The target was a putative toxin-antitoxin system toxin component of the PIN family.

Target sequence: MKVTVDTNFLISATQWDYSVAHKLLKKFILSDAKIFITQDILDETAEVLERDFEYSKNEAKNIIEKILLFAKLIEPKQKVEIIKDDPDDNKVIECAIEPSSHYIVTYDGHLLKLKEYKGIKIMKPEGILRSFSH

Starting minibinder sequence: MPSEQALEIVREFFTPGGFRSAKPMTKEELKAAADRYVARAADRYSAADFPLTEESFPSADDQ

A model of the two together, with the target as the first chain:
């Protein structure tokens, strides 16, 4: 299974031990799912960790290094302008197109309104976690 | 059939505070951080989109 995750997923999964994102990340890792991210997503994650969680640069780097143990860093070659209201959401779609991810896992309302893009399903973490409970 | 690397990641980081081991944070600090993050992204997310209940943030001392 190939999944693309966004900044919010990474923050939730690494900072809240009982979040749905944390539980889902564990299931992805144990099933050897391919988790795709970009440098832009990692940079935003580090910025959030420093700004909102008050980590030092070294502390944020430590968390980024842990993320890179389970996530695959890719460089999208195709630009997407589907979401005119938010260029950052288009970057998540670009990340999913490059490896042909099966899912985009997100809480972002703009992405969720699409429901699907080029065969890629866009779902909340709860929706995907429920499928593992079958 | 998890890989050995997958088992090692789970063993190391899927313990209480495992990802945050370089900076242990109290429940109050985690909630304050969540409030700051949600406030900056309020047009995309709400507090209801995060599992930010009291049960989602056990005290670091109670881990």
């Amino acid at each position: 299974m190939k999944v693309t995750v966004d900044t919010n997923f990474l923050i939730s999964a690494t900072q809240w031990d009982y979040s749905v994102a944390h539980k889902l990340l564990k299931k992805f890792i144990l099933s050897d799912a391919k988790i795709f991210i970009t440098q832009d997503i990692l940079d935003e994650t580090a910025e959030v960790l420093e700004r909102d969680f008050e980590y030092s640069k070294n502390e944020a780097k430590n968390i980024i290094e842990k993320i890179l143990l389970f996530a695959k860093l890719i460089e999208p070659k195709q630009k997407v302008e589907i979401i005119k209201d938010d260029p950052d959401d288009n970057k998540v779609i670009e990340c999913a197109i490059e490896p042909s991810s099966h899912y985009i896992v997100t809480y972002d309302g703009h992405l969720l309104k699409l429901k699907e893009y080029k065969g890629i399903k866009i779902m909340k973490p709860e929706g995907i976690l429920r499928s593992f409970s079958h | 059939m998890p890989s050995e690397q997958a088992l090692e990641i789970v063993r190391e980081f899927f313990t209480p505070g495992g990802f945050r081991s370089a900076k242990p944070m109290t429940k109050e600090e985690l909630k304050a951080a969540a409030d700051r993050y949600v406030a900056r992204a309020a047009d995309r997310y709400s507090a209801a989109d995060f599992p930010l209940t009291e049960e989602s943030f056990p005290s670091a001392d109670d881990q």

Nothing was measured in the laboratory; structures and outcomes alike were computed predictions.

Together, K23L and E55I were expected to lower affinity for the target. In the parent, the binder's loop residue K23 hydrogen-bonded to the backbone of target E54 and lay against Y55 and E59, while binder E55 only grazed target Y18. The variant could not be placed reliably on the target, so the loss of the lysine's polar contact was only a possible cause.

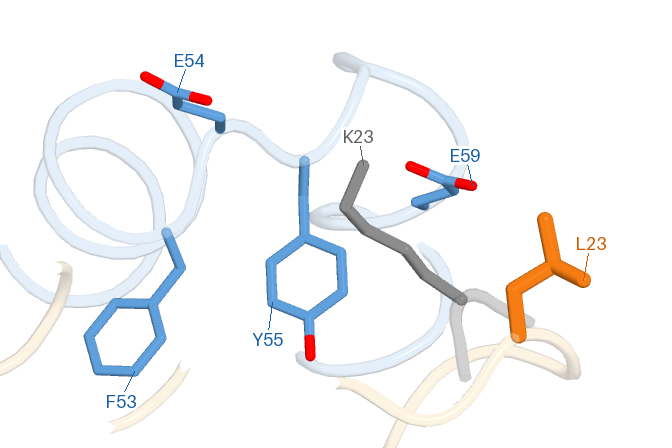
K23L beside target F53, E54, Y55 and E59, with the old side chain gray, the new one orange and target residues blue. In every panel, a dashed line is a polar contact in that particular model; the discussion ignores those that don't recur across predictions.

The F13Y, E28A and P51G variant was predicted to bind about as tightly as the parent and was not retained. In the first helix, tyrosine kept the phenylalanine's contacts with target K66 and L69, suggesting room for a hydroxyl group. Position 28 made no lasting contact in either form, and glycine gave up most of the proline's packing against target S19.

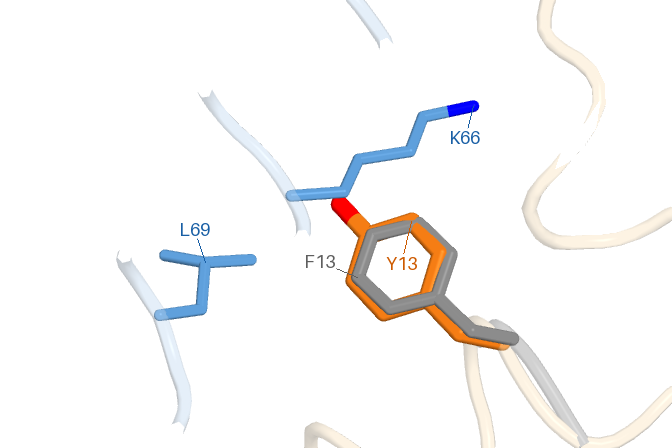
F13Y beside target K66 and L69.

When A33G and A34F were introduced into the second helix, predicted binding improved, and this variant became the parent. Binder A34 had touched only target W16, whereas phenylalanine also reached I11, S12, Q15 and F53. Glycine largely withdrew from target F53. The ring probably filled a partly hydrophobic space that alanine left open, although neither change was tested alone.

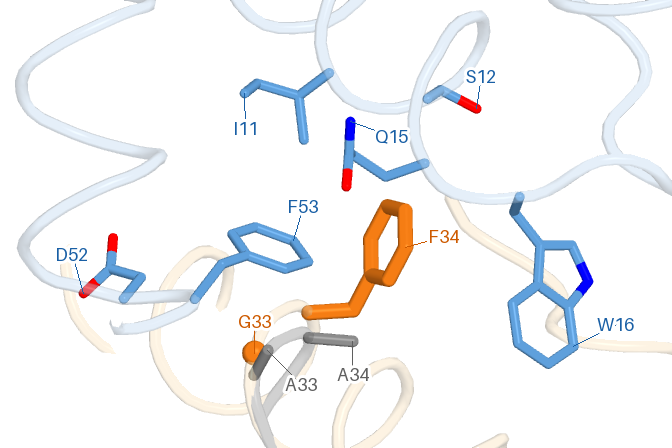
A34F and A33G among target I11, S12, Q15, W16, D52 and F53.

The F19N and G33E form was predicted to perform far worse than the parent. The binder's loop residue F19 had nestled among target T14, H22, L25, K66 and F70, a site likely to suit a small amide poorly. Glutamate at position 33 may also have been repelled by target D52. No dependable bound arrangement emerged to support either explanation.

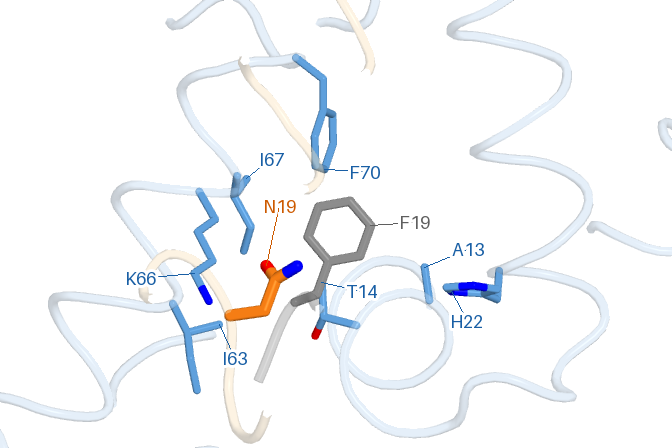
F19N, laid onto the parent's pose, near target T14, H22, K66 and F70.

Engineered into the parent, K23Y and Y37I loosened modelled binding. Tyrosine at position 23 still lay against target Y55 and E59 but lost the hydrogen bond to the E54 backbone. In the second helix, isoleucine retained target V48 and D52 and gained F53, but no longer reached I11 or bonded to the N8 backbone. Packing apparently did not replace these polar contacts.

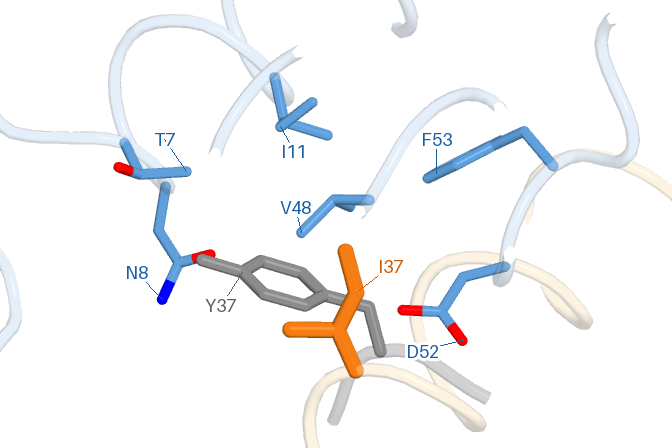
Y37I among target N8, I11, V48, D52 and F53.

With K23L and R36E, computed binding deteriorated. Leucine lost the lysine's contacts with target E54, Y55 and E59. In the second helix, binder R36 had donated a hydrogen bond to the backbone of target D52; glutamate could not, and it set a negative charge beside that aspartate. Both changes removed positive charge from an acidic surface, plausibly explaining the decline.

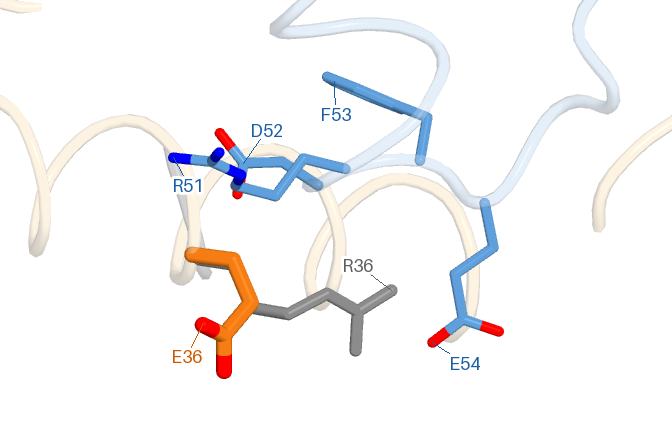
R36E beside target R51, D52, F53 and E54.

The loop changes R44E and L52E were expected to reduce affinity. Binder R44 had formed salt bridges with target D86, D89 and D108, and glutamate confronted the same cluster with a like charge. Position 52 meanwhile lost its hydrophobic contact with target W16. Either effect could have contributed.

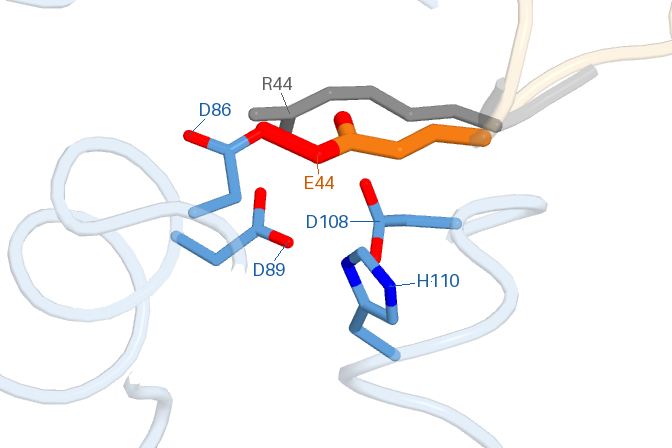
R44E beside target D86, D89, D108 and H110.

The S3D and A6E variant bound about as tightly as the parent in the prediction and was set aside. Near the binder's amino terminus, aspartate lost the serine's hydrogen bonds to target D32. Glutamate in the first helix kept contact with target I29 but approached the charge of D32. This edge of the interface seemed tolerant, though a new backbone hydrogen bond from binder F19 to target K66 may have compensated.

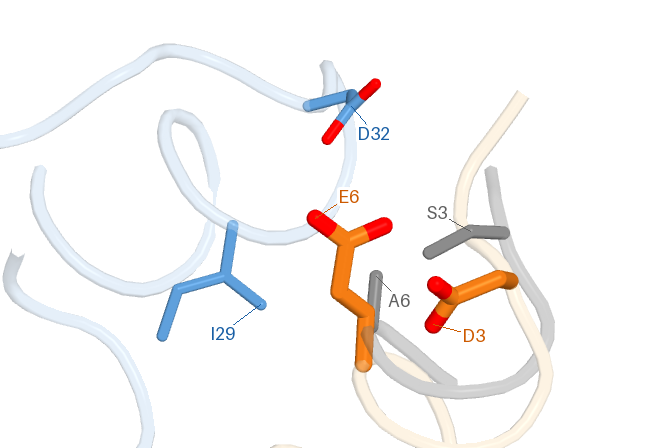
A6E and S3D beside target I29 and D32.

When F14L, F34I and R44Y were introduced, predicted binding weakened. Binder F14, just beyond the first helix, had rested on target H22, L25, K26 and I29. The variant had no reliable placement, but shrinking two well-packed aromatic residues and removing the charge facing the target's aspartate cluster were all plausible costs.

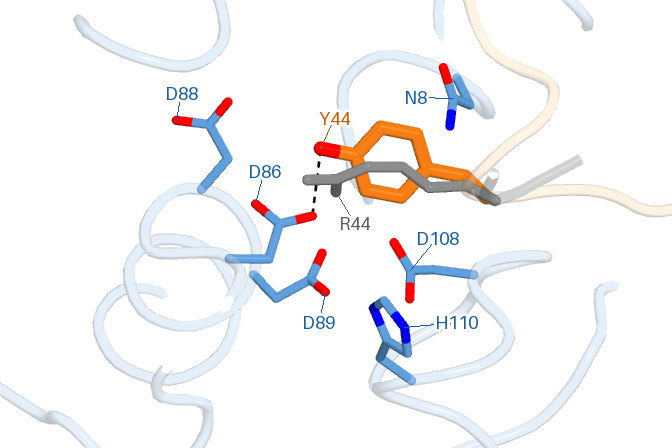
R44Y near target N8, D86, D89, D108 and H110.

Against the target, the F13L and L30V form was computed to perform on a par with the parent, which was kept. Leucine at position 13 retained target K66 and exchanged L69 for F70. Valine in the second helix retained target W16 and exchanged F53 for Q15. Both sites appeared to accept a smaller hydrophobic residue.

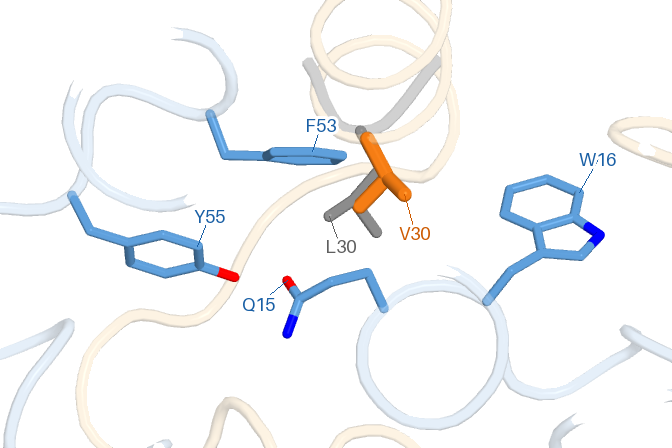
L30V near target Q15, W16, F53 and Y55.

Built into the parent's loops, M1H, S21P and F57Y preserved predicted binding but were not carried forward. Position 1 remained marginal, proline gained packing against target Y55, E59 and I63, and the ring at position 57 moved from target V20 and K23 to Y18. Binder K23 lost its contacts with target E54 and E59, so gains and losses may have cancelled.

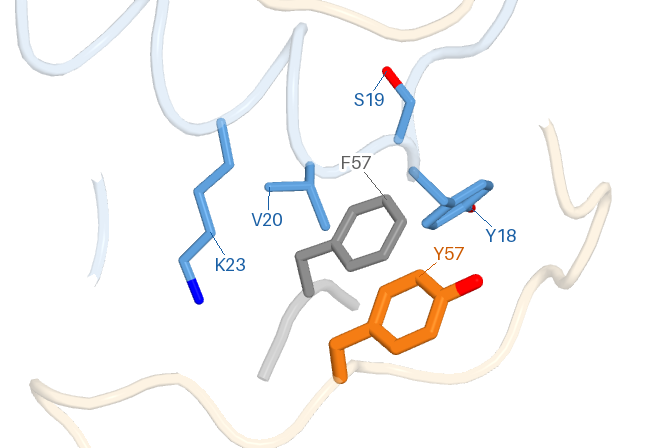
F57Y beside target Y18, S19, V20 and K23.

With R40Q and P58D, modelled binding held steady, and the parent stood. Glutamine in the second helix lost the salt bridge to target D52 but kept its packing against target R51 without the arginine's repulsion, possibly an even exchange. Loop position 58 had scarcely engaged the target to begin with.

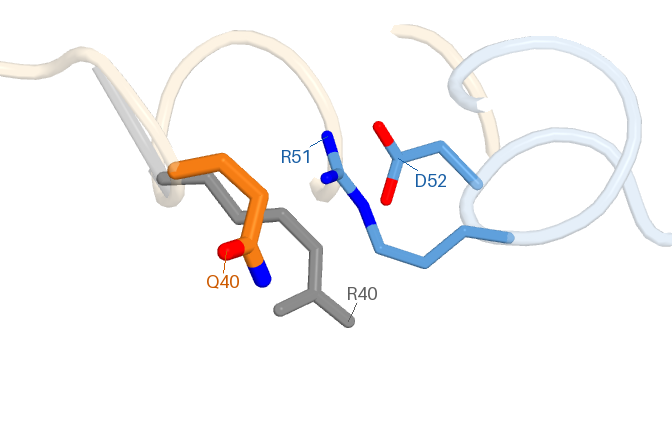
R40Q beside target R51 and D52.

The loop changes M1Q, Y45F and S59D were expected to raise affinity greatly, and the variant became the parent. Where serine had made no stable contact, binder D59 formed salt bridges with target K23 and K27, and binder D62 also paired with target K23. F45 kept its packing against target N8 and Y107 but lost the N8 hydrogen bond and the D108 contact, while Q1 stayed peripheral. The new charge pairs offered the likeliest explanation, although no variant isolated them.

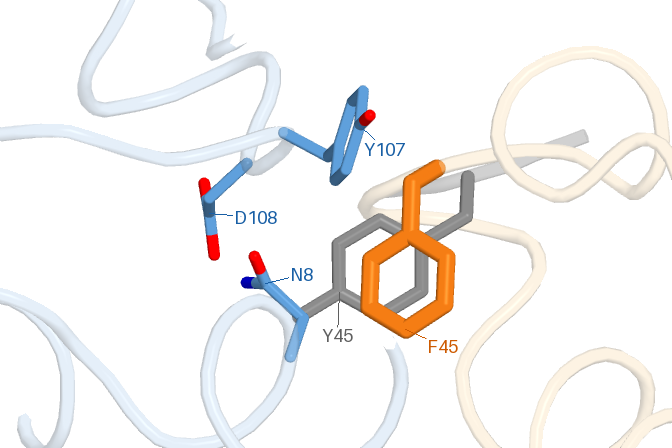
Y45F beside target N8, Y107 and D108.

The G18E and K27N variant was predicted to bind far less tightly than the parent. Local contacts did not explain this: loop position 18 kept its backbone hydrogen bond to target K66, and helical position 27 still touched target W16. Elsewhere, binder I9, R20 and R36 lost interactions with target F70, T14 and E54, respectively. Replacing a flexible glycine may have strained the loop.

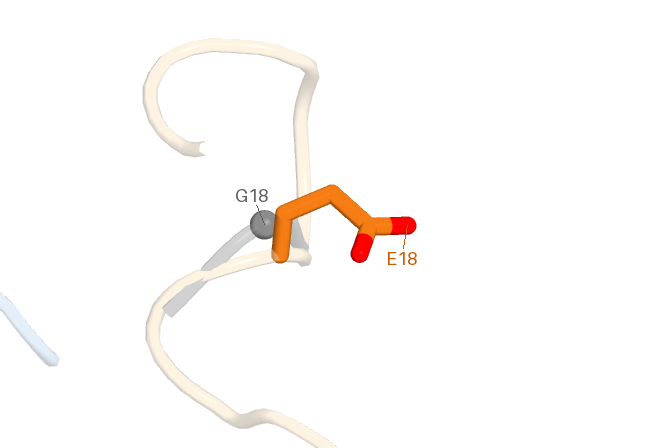
G18E, with no target residue close enough to be drawn.

When A41N and S56N were introduced, computed binding improved, and both were carried forward. Position 41, in the second helix, made no persistent target contact, and loop position 56 only brushed target Y18, before and after. Binder R44 gained packing against target H110 while some packing was lost elsewhere, leaving the improvement without a clear structural explanation.

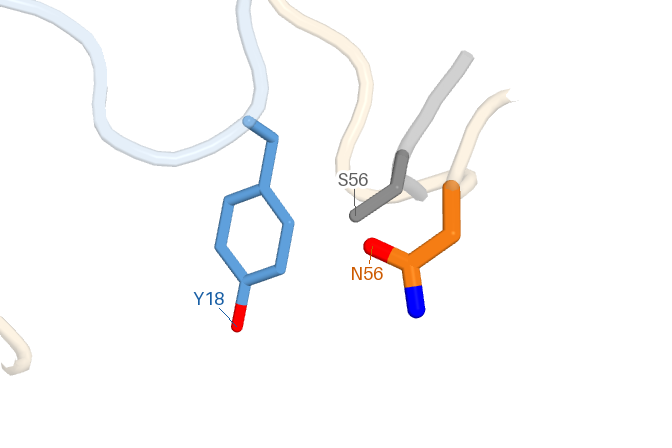
S56N beside target Y18.

The K27W and A32Y form performed worse than the parent in the prediction. Both changes lay in the second helix. Tryptophan lost the lysine's contact with target W16, and tyrosine hardly reached target D52. Binder L30 and T53 also disengaged from W16, although binder P51 gained contact with it, suggesting that added bulk disturbed the fit around this ring.

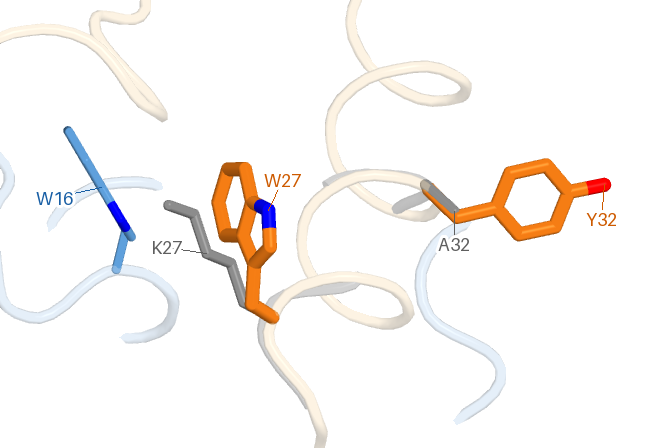
A32Y and K27W with target W16.

Placed in the parent's loops, R20W and F50N greatly loosened predicted binding. Binder R20 had formed a salt bridge with target D17 and a hydrogen bond to the T14 backbone. Tryptophan instead lay against target T14, L25, K66 and F70, apparently intruding on the site of binder F19, and binder G17 and G18 lost their backbone hydrogen bonds to the target. Asparagine at position 50 also gave up packing against target S12 and Y107.

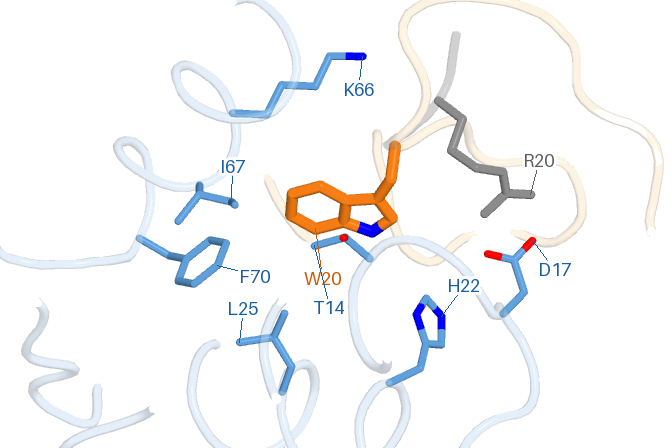
R20W among target T14, D17, L25, K66 and F70.

The best design overall carried M1Q, A33G, A34F, A41N, Y45F, S56N and S59D, and was predicted to bind far better than the starting design, with a confidently modelled interface.

Final sequence: QPSEQALEIVREFFTPGGFRSAKPMTKEELKAGFDRYVARNADRFSAADFPLTEENFPDADDQ

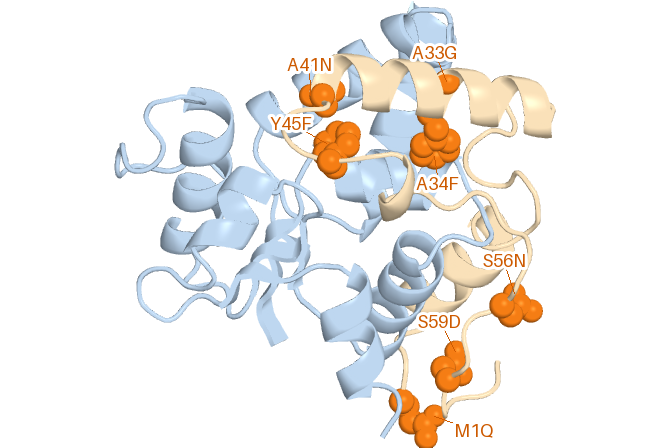
The final complex, with the target pale blue, the binder pale orange and side chains that differ from the start as orange spheres.

Taken together, the predictions favored a binder combining aromatic packing with locally matched charges, although every preference was inferred from changes made in groups. In the binder, phenylalanine at positions 14, 19, 34, 45 and 50, together with L52, supplied much of the packing, and Y37 added a hydrogen bond. Basic side chains suited binder positions 20, 23, 36 and 44, facing target acids and backbone carbonyls, whereas aspartate suited position 59, facing target K23 and K27. Binder positions 13 and 30 accepted other hydrophobic residues, and positions 3, 6 and 40 seemed permissive. The predictions disfavored variants that placed glutamate opposite target D52 or the cluster of D86, D89 and D108, made binder F19 or F50 polar, replaced binder G18, or put tryptophan at binder position 20 or 27.